# Fitting a minibinder to the helix and strand of FabG

The target is FabG, a short-chain dehydrogenase/reductase from environmental samples, and the sequence shown may be just one domain of it. The site spans its N-terminal helix, the following loop and a β-strand. An 84-residue minibinder lays a helix beside the target's helix and pairs a strand with its strand.

Target: MFVGFCSLLQEIKINDNGYIFLISSNVIKEPNAKLIISSAYRSAFSSVFKILSKEFAKRQISCINIAPGPINTDRTKELIDDVDAFTKTLPMKRLGKPQEIGDFVKSIVEHDIKYLSGAVINFDGANSNFVY

Starting binder: NHVRVRVRVPKGASRRVVRRAVRIIRRMLSLFASEVTIEVEETKEDAGENPIVVAEADVDGMDVQFIIIFDPNGNVKNLIFIFQ

Co-folded model of the target and the binder:
């Protein structure tokens, strides 16, 4: 699977100076096996994506990994029994808005922001405890 | 396992853009699924010079979205992979 992902990205004729975004949910509550599998895929793809970013850098293709926290989507609300109680546990006291991520990606591309390549960006309203 | 993916294509997108998008989406989803069924539909948005193709699928409870942005020549300019 992950070798196939690498092969596919290398076979796609992406323009020089282009972008590849990986957006992988960072939901902190994963109560079933399907959510565990999703987390495993995210971790593995993130590692592979970092390695590929160095190869794509030669062509000025920026590879940017965005790790969202809990975002206000139908899927997130399906996973949460009591949304109001859950949001009280969040540093910003709300779910993220889907358009915030879209606007972020659009701004990166529109302003030709390339030097974020190889980054893993927590987009989670300070929810993650990771320092990097 | 079998995955259904809905591919939304802007109005006026060239046959080349649609064909390339479908190929990329099928190959990506084949990494997760043994059988992939693709349903292509046209949106109300005009393709313009940089057509944007969006695909959505559920793979074993994981929402997967692909956004492929093409240049005016039908080459891939940007790829966005979303796993939730």
């Amino acid at each position: 699977m992950f070798v196939g992902f690498c092969s596919l990205l290398q076979e796609i004729k992406i323009n020089d100076n282009g972008y590849i975004f990986l957006i992988s949910s960072n939901v902190i509550k994963e109560p079933n096996a399907k959510l565990i599998i999703s987390s495993a895929y995210r971790s593995a793809f993130s590692s592979v994506f970092k390695i590929l970013s160095k190869e794509f850098a030669k062509r000025q293709i920026s590879c940017i990994n965005i790790a969202p926290g809990p975002i206000n989507t139908d899927r997130t609300k399906e996973l949460i029994d009591d949304v109001d109680a859950f949001t009280k546990t969040l540093p910003m006291k709300r779910l993220g808005k889907p358009q915030e991520i879209g606007d972020f990606v659009k701004s990166i591309v529109e302003h030709d922001i390339k030097y974020l390549s190889g980054a893993v960006i927590n987009f989670d309203g300070a929810n993650s405890n990771f320092v990097y | 396992n079998h995955v259904r993916v809905r591919v939304r294509v802007p109005k006026g997108a060239s046959r080349r853009v649609v064909r390339r998008a479908v190929r990329i989406i099928r190959r990506m989803l084949s990494l997760f699924a043994s059988e992939v069924t693709i349903e292509v539909e046209e949106t109300k948005e005009d393709a313009g010079e940089n057509p944007i193709v969006v695909a959505e699928a559920d793979v074993d409870g994981m929402d997967v979205q692909f956004i492929i942005i093409f240049d005016p020549n039908g080459n891939v300019k940007n790829l966005i992979f979303i796993f939730q």

All structures and binding effects here are computed, so however believable, they remain unmeasured predictions. Each candidate makes swaps in the binder and is compared with the current lead, initially the starting design.

## The loops and the paired strand

What follows from L31T/F32E/N75T?

Prediction: This candidate is expected to be harmless, with no gain, so the lead stays. Binder Leu31 leaves target Met1 and Phe5, and threonine instead touches Val3 and hydrogen-bonds to Gly4's backbone. Glu32 gives up phenylalanine's contacts with target Tyr41 and Phe45 but bonds to Met1's backbone, while Thr75 rests against target Asn15. Polar gains may offset hydrophobic losses.

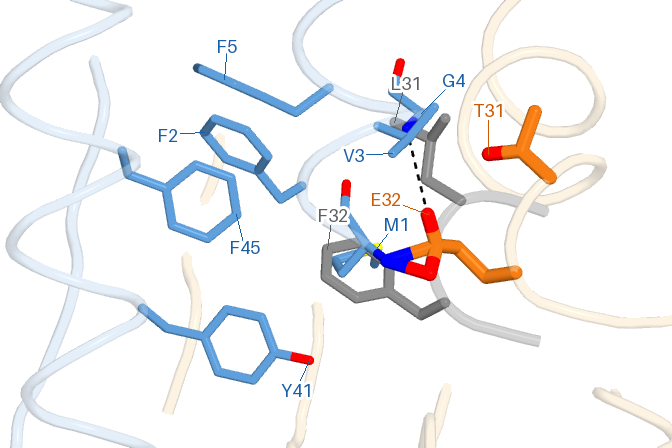
F32E and L31T near target Met1, Gly4, Phe5, Tyr41 and Phe45, with old side chains gray, new ones orange and target residues blue. Here and below, any dashes link polar atoms that lie close in one sampled model; the description keeps to bonds found in a majority of the models.

How does L31I/D60N compare?

Prediction: The pair is predicted to be harmless, and the lead is unchanged. Isoleucine, similar in size and greasiness to leucine, meets the same target Met1, Gly4 and Phe5. Binder Asp60 only grazes target Lys34, so asparagine has little to lose.

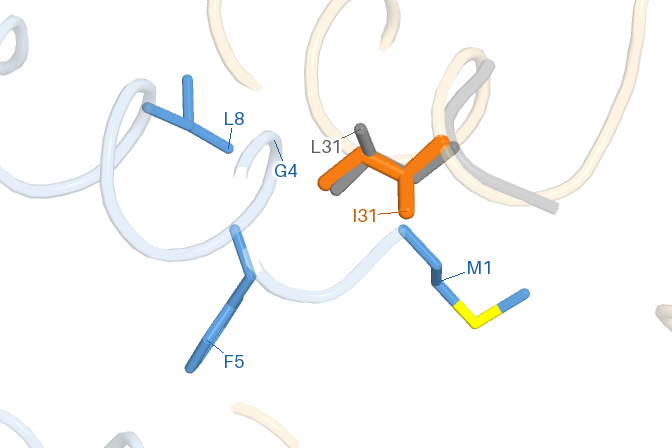
L31I beside target Met1, Gly4, Phe5 and Leu8.

What does D60Q/F81Y do?

Prediction: It is predicted to be harmful and is dropped. Binder Tyr81 keeps the backbone pairing but trades target Leu9 and Ile20 for Phe5 and Leu22, and binder Val76 and Leu79 lose target Ile12. Gln60 makes no lasting contact. The added hydroxyl may suit these oily surroundings poorly, though it is not tested alone.

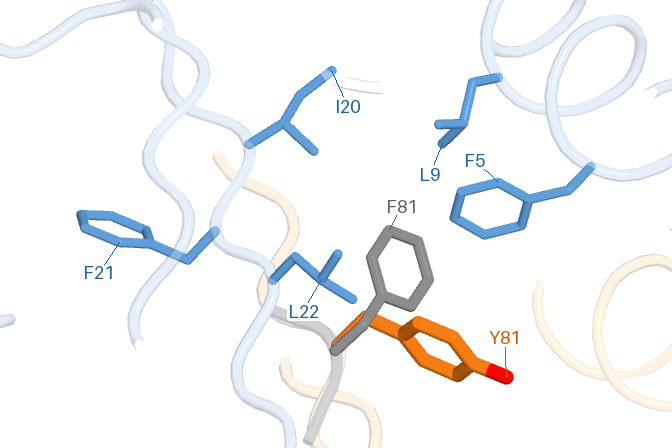
F81Y among target Phe5, Leu9, Ile20 and Leu22.

Does E39T matter?

Prediction: The swap comes out as harmless and is not kept. Binder position 39, on the second strand, has no lasting target contact as either glutamate or threonine.

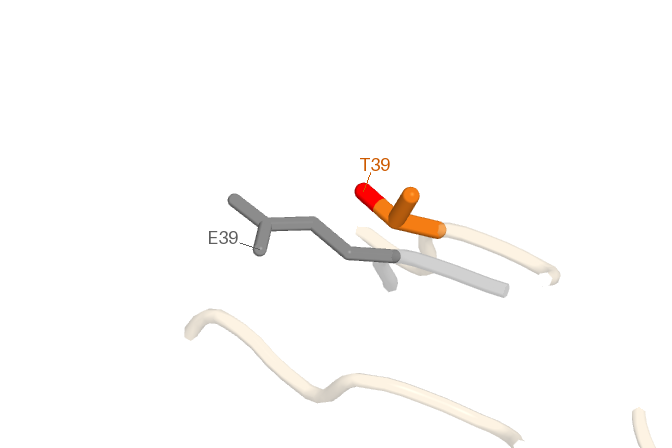
E39T, with no target residue close enough to draw.

What happens with L79K/F83Y?

Prediction: The pair is predicted to be very harmful and is discarded. The complex cannot be modelled reliably, so the new contacts are unknown. In the lead, binder Leu79 nestles among target Ile12, Ile14 and Ile20, and Phe83 lies against Leu22. Putting a charge and a hydroxyl there is plausibly costly.

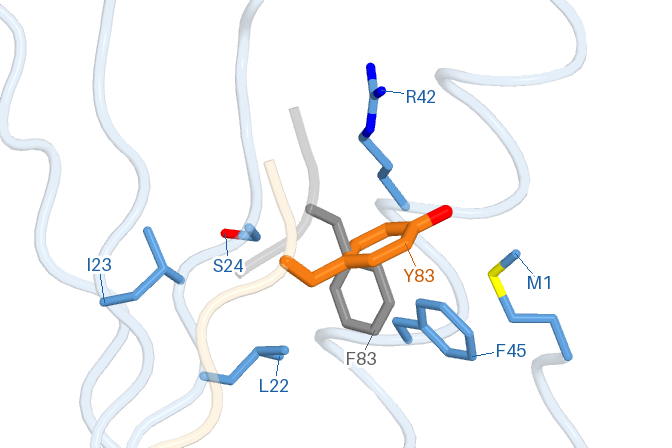
F83Y near target Leu22, Ile23, Arg42 and Phe45.

And with D60W/M62H/F81Y?

Prediction: This set is also expected to be very harmful, leaving the lead in place. No trustworthy bound arrangement emerges. It adds bulk at binder position 60, replaces the methionine touching target Ser38 and Tyr41, and repeats Tyr81, but their effects cannot be separated.

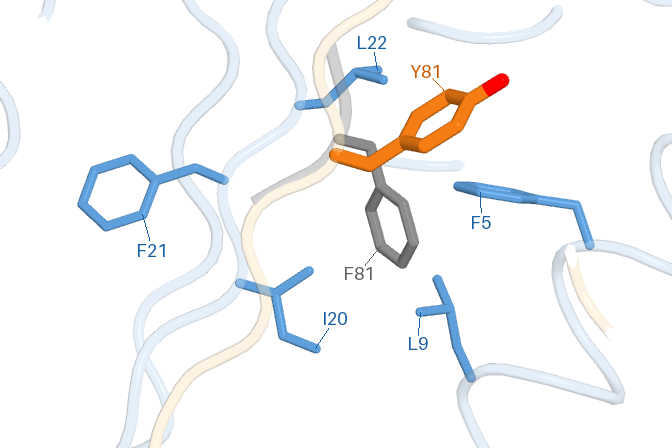
F81Y beside target Phe5, Leu9, Ile20 and Leu22.

## The two faces of the paired strand

What is the effect of N78M?

Prediction: Methionine is predicted to be harmless, without displacing the lead. Binder Asn78 touches target Tyr19 and hydrogen-bonds to its backbone. Met78 forfeits that bond but reaches target Phe21 and Val109 as well, apparently an even exchange.

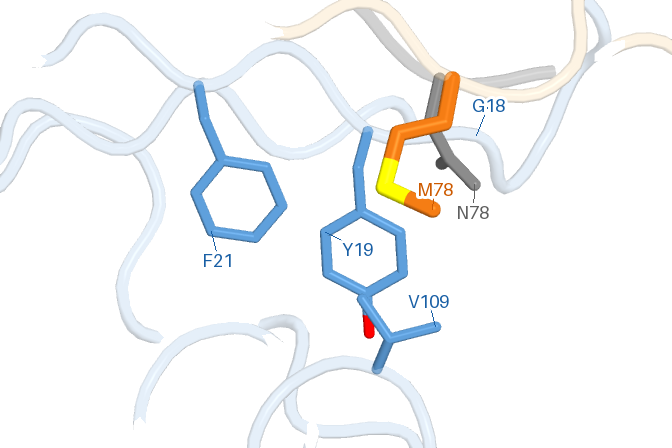
N78M near target Tyr19, Phe21 and Val109.

How does L31I/F83R fare?

Prediction: It is predicted to be very harmful and is set aside. Binder Arg83 preserves the backbone bonds to target Ile23 and Ser25 but loses Leu22, and binder Phe32 loses target Phe45. Ile31 contacts target Phe5 and Leu8. Since L31I is tolerated earlier, exchanging a ring for a charge at 83 is the likelier cause.

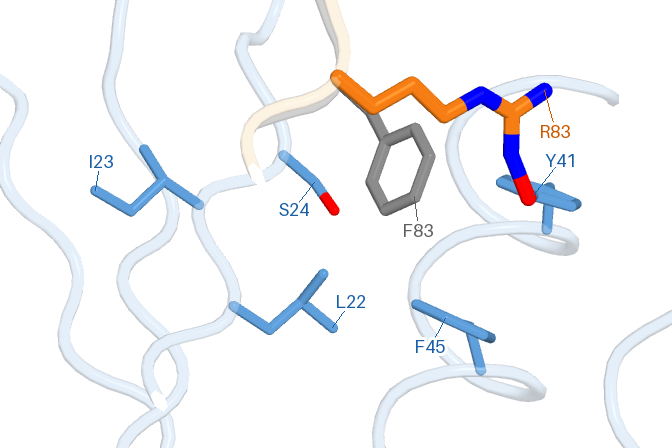
F83R near target Leu22, Ile23, Tyr41 and Phe45.

What about I24F/N78L?

Prediction: These swaps are expected to be harmless, and neither is adopted. Binder Phe24 adds target Leu8 to isoleucine's contact with Ile12, and Leu78 makes the same trade as Met78. Binder Leu79, however, loses target Ile12 and Ile14, perhaps cancelling the gains.

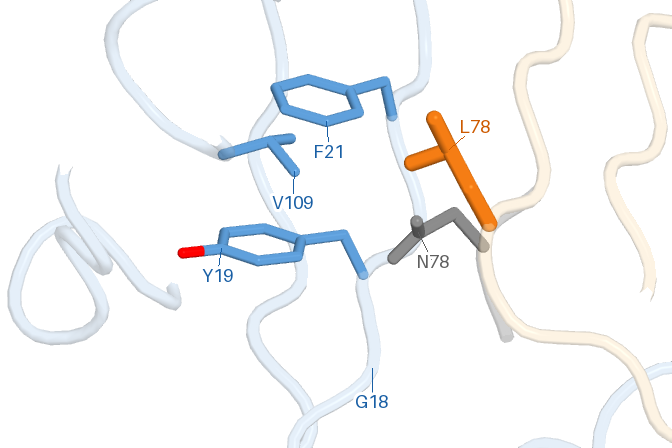
N78L near target Tyr19, Phe21 and Val109.

What comes of I24F/D60E/Q84A?

Prediction: The trio is predicted to be harmless, and the lead holds. Binder Phe24 still meets target Ile12, while Glu60 finds no regular partner. Ala84 loses glutamine's contact with target Ser25, but its backbone bonds to Arg42 as well as Arg75. Binder Asp63 gains a salt bridge with target Arg75. The glutamine side chain seems dispensable.

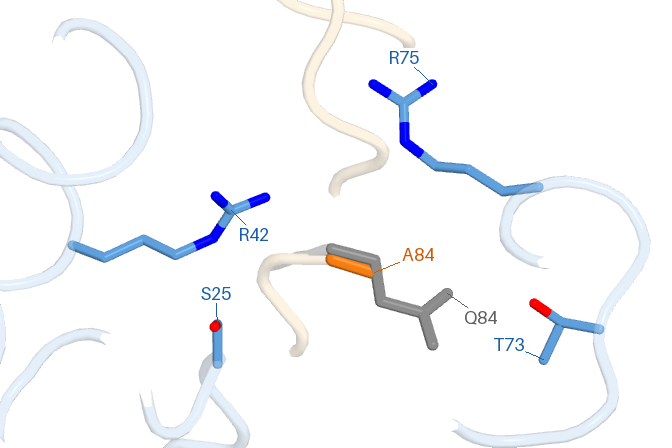
Q84A near target Ser25, Arg42, Thr73 and Arg75.

Where does L31Y/L79H/I80T lead?

Prediction: The combination is predicted to be very harmful and is dropped. Binder His79 keeps its backbone pairing and target Ile12, but loses Ile14 and Ile20. Thr80 adds target Ile23 to Phe21. Tyr31 moves along the target helix to Ser7, Leu8 and Glu11, hydrogen-bonding to the last. The binder settles differently, and its helix loses several hydrophobic contacts. A polar ring at 79 may contribute, as may the bulk at 31.

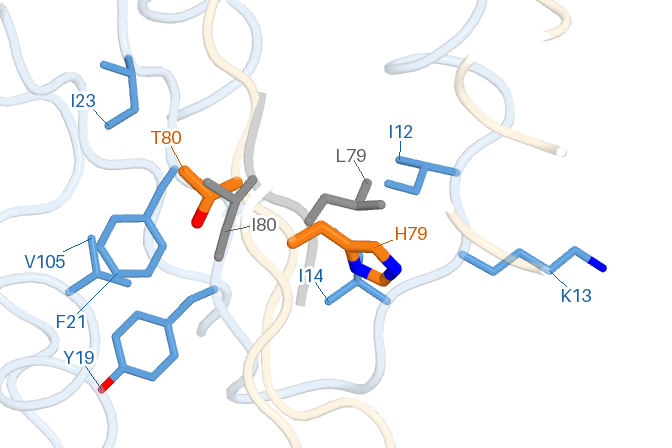
L79H and I80T near target Ile12, Ile14, Phe21 and Ile23.

What results from D71I/I82W/F83S?

Prediction: This candidate is expected to be very harmful and is not retained. Binder Ser83 loses target Leu22 and the backbone bond to Ser25. Ile71 touches target Asn15 but cannot make aspartate's hydrogen bond. Trp82 reaches target Ile101 as well as Ile23, yet binder Leu79 and Phe81 shed contacts. Removing Phe83 is again a suspect, though not the only one.

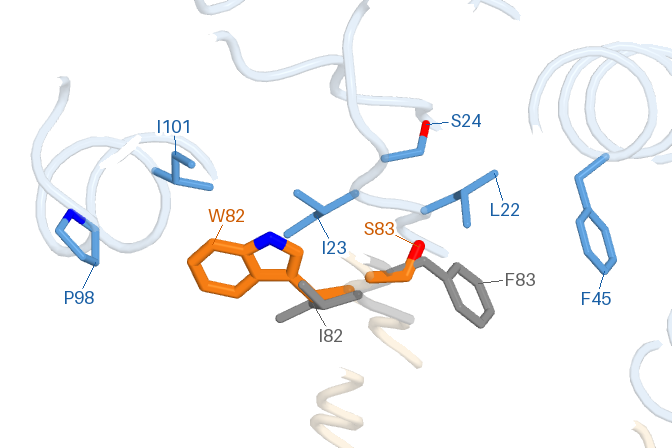
F83S and I82W near target Leu22, Ile23, Phe45 and Ile101.

## The strand tip and the helix

What does F66L/Q84L change?

Prediction: The pair is predicted to be helpful and becomes the current lead. Binder position 66 has no lasting target contact before or after. Leu84 gives up target Ser25 and Arg75 and only brushes Pro68. Binder Phe81 gains target Phe5 as Met28 loses it. These contacts do not clearly explain the improvement.

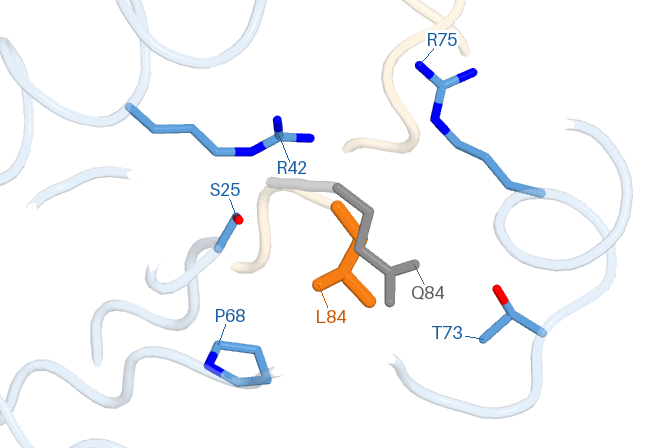
Q84L near target Ser25, Pro68 and Arg75.

What does M28F do?

Prediction: This single swap is predicted to be helpful and is carried forward. In the current lead, binder Met28 touches only target Leu8, whereas phenylalanine covers Phe5 too. A broad, rigid ring probably fills this hydrophobic space between the helices better than a flexible chain.

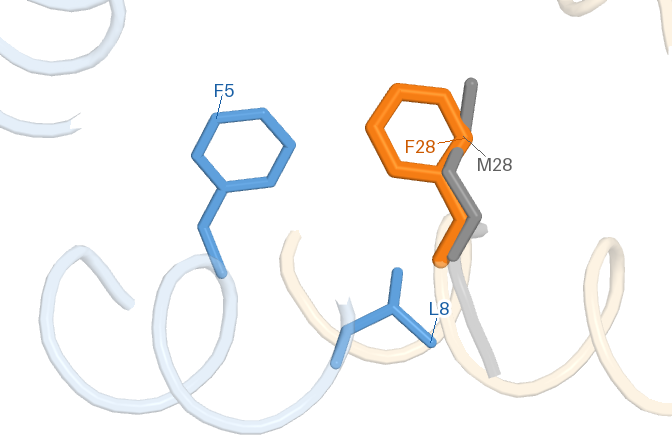
M28F against target Phe5 and Leu8.

## Around the target's loop

How does D58Q/D71E compare?

Prediction: It is expected to be harmful, so the lead stays. Binder position 58 remains without a lasting target contact. Glu71 touches target Asn15 but loses the shorter aspartate's hydrogen bond. That loss may matter, although binder Asn75 gains a bond to the same residue and Asp60 gains one to target Tyr41, so the cause is uncertain.

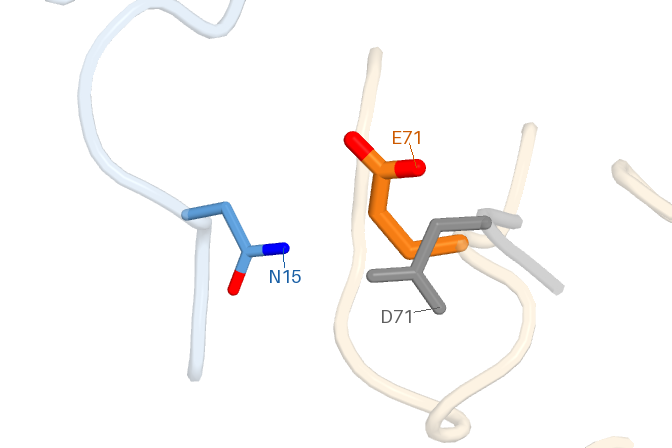
D71E beside target Asn15.

What is the effect of F32N/K77Q/L84Q?

Prediction: Together they are predicted to be helpful, giving a new lead. Binder Gln77 keeps lysine's backbone pairing with target Tyr19 and adds a hydrogen bond to Asn15. Asn32, like Glu32 earlier, leaves target Tyr41 and Phe45 and bonds to Met1's backbone. Restored Gln84 loses the backbone bond to target Arg42 that Leu84 makes in the preceding lead, and only grazes Thr73 and Arg75. Binder Arg27 gains a bond to target Ser7. The new polar contacts may explain the gain, but no swap is isolated.

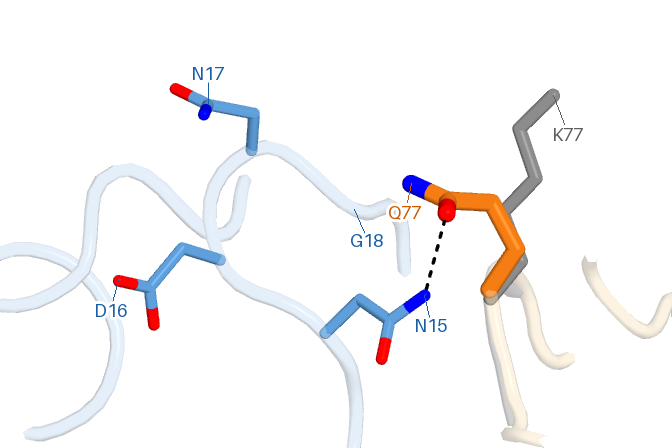
K77Q near target Asn15, Asp16, Asn17 and Gly18.

## What the target wants

This last lead is the best overall. It carries M28F/F32N/F66L/K77Q and is predicted to be a large improvement on the start, with a confidently modelled interface.

Final binder: NHVRVRVRVPKGASRRVVRRAVRIIRRFLSLNASEVTIEVEETKEDAGENPIVVAEADVDGMDVQLIIIFDPNGNVQNLIFIFQ

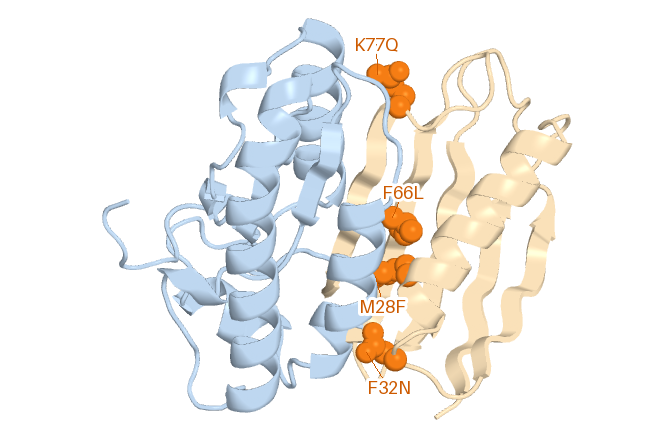
The final complex, with the target pale blue, the binder pale orange and side chains that differ from the start as orange spheres.

The predictions favor a binder strand paired with target Tyr19, Phe21 and Ile23, carrying hydrophobic side chains on its helix-facing side. Binder Leu79 meets target Ile12 and Ile14, Phe81 meets Phe5, Leu8, Leu9, Ile20 and Leu22, and Phe83 meets Met1, Leu22 and Phe45. On the binder helix, they favor phenylalanine at 28 against target Phe5 and Leu8, the only gain traced to a single swap.

At the edges, the favored design uses hydrogen-bonding side chains: binder Asp71 and Gln77 toward target Asn15, and Asn32 toward Met1's backbone. Binder positions 24, 39, 78 and 84 appear more forgiving. Avoid charged, polar or hydroxyl-bearing replacements at 79, 81 and 83. Every candidate containing one is predicted to be harmful, although each also carries other swaps.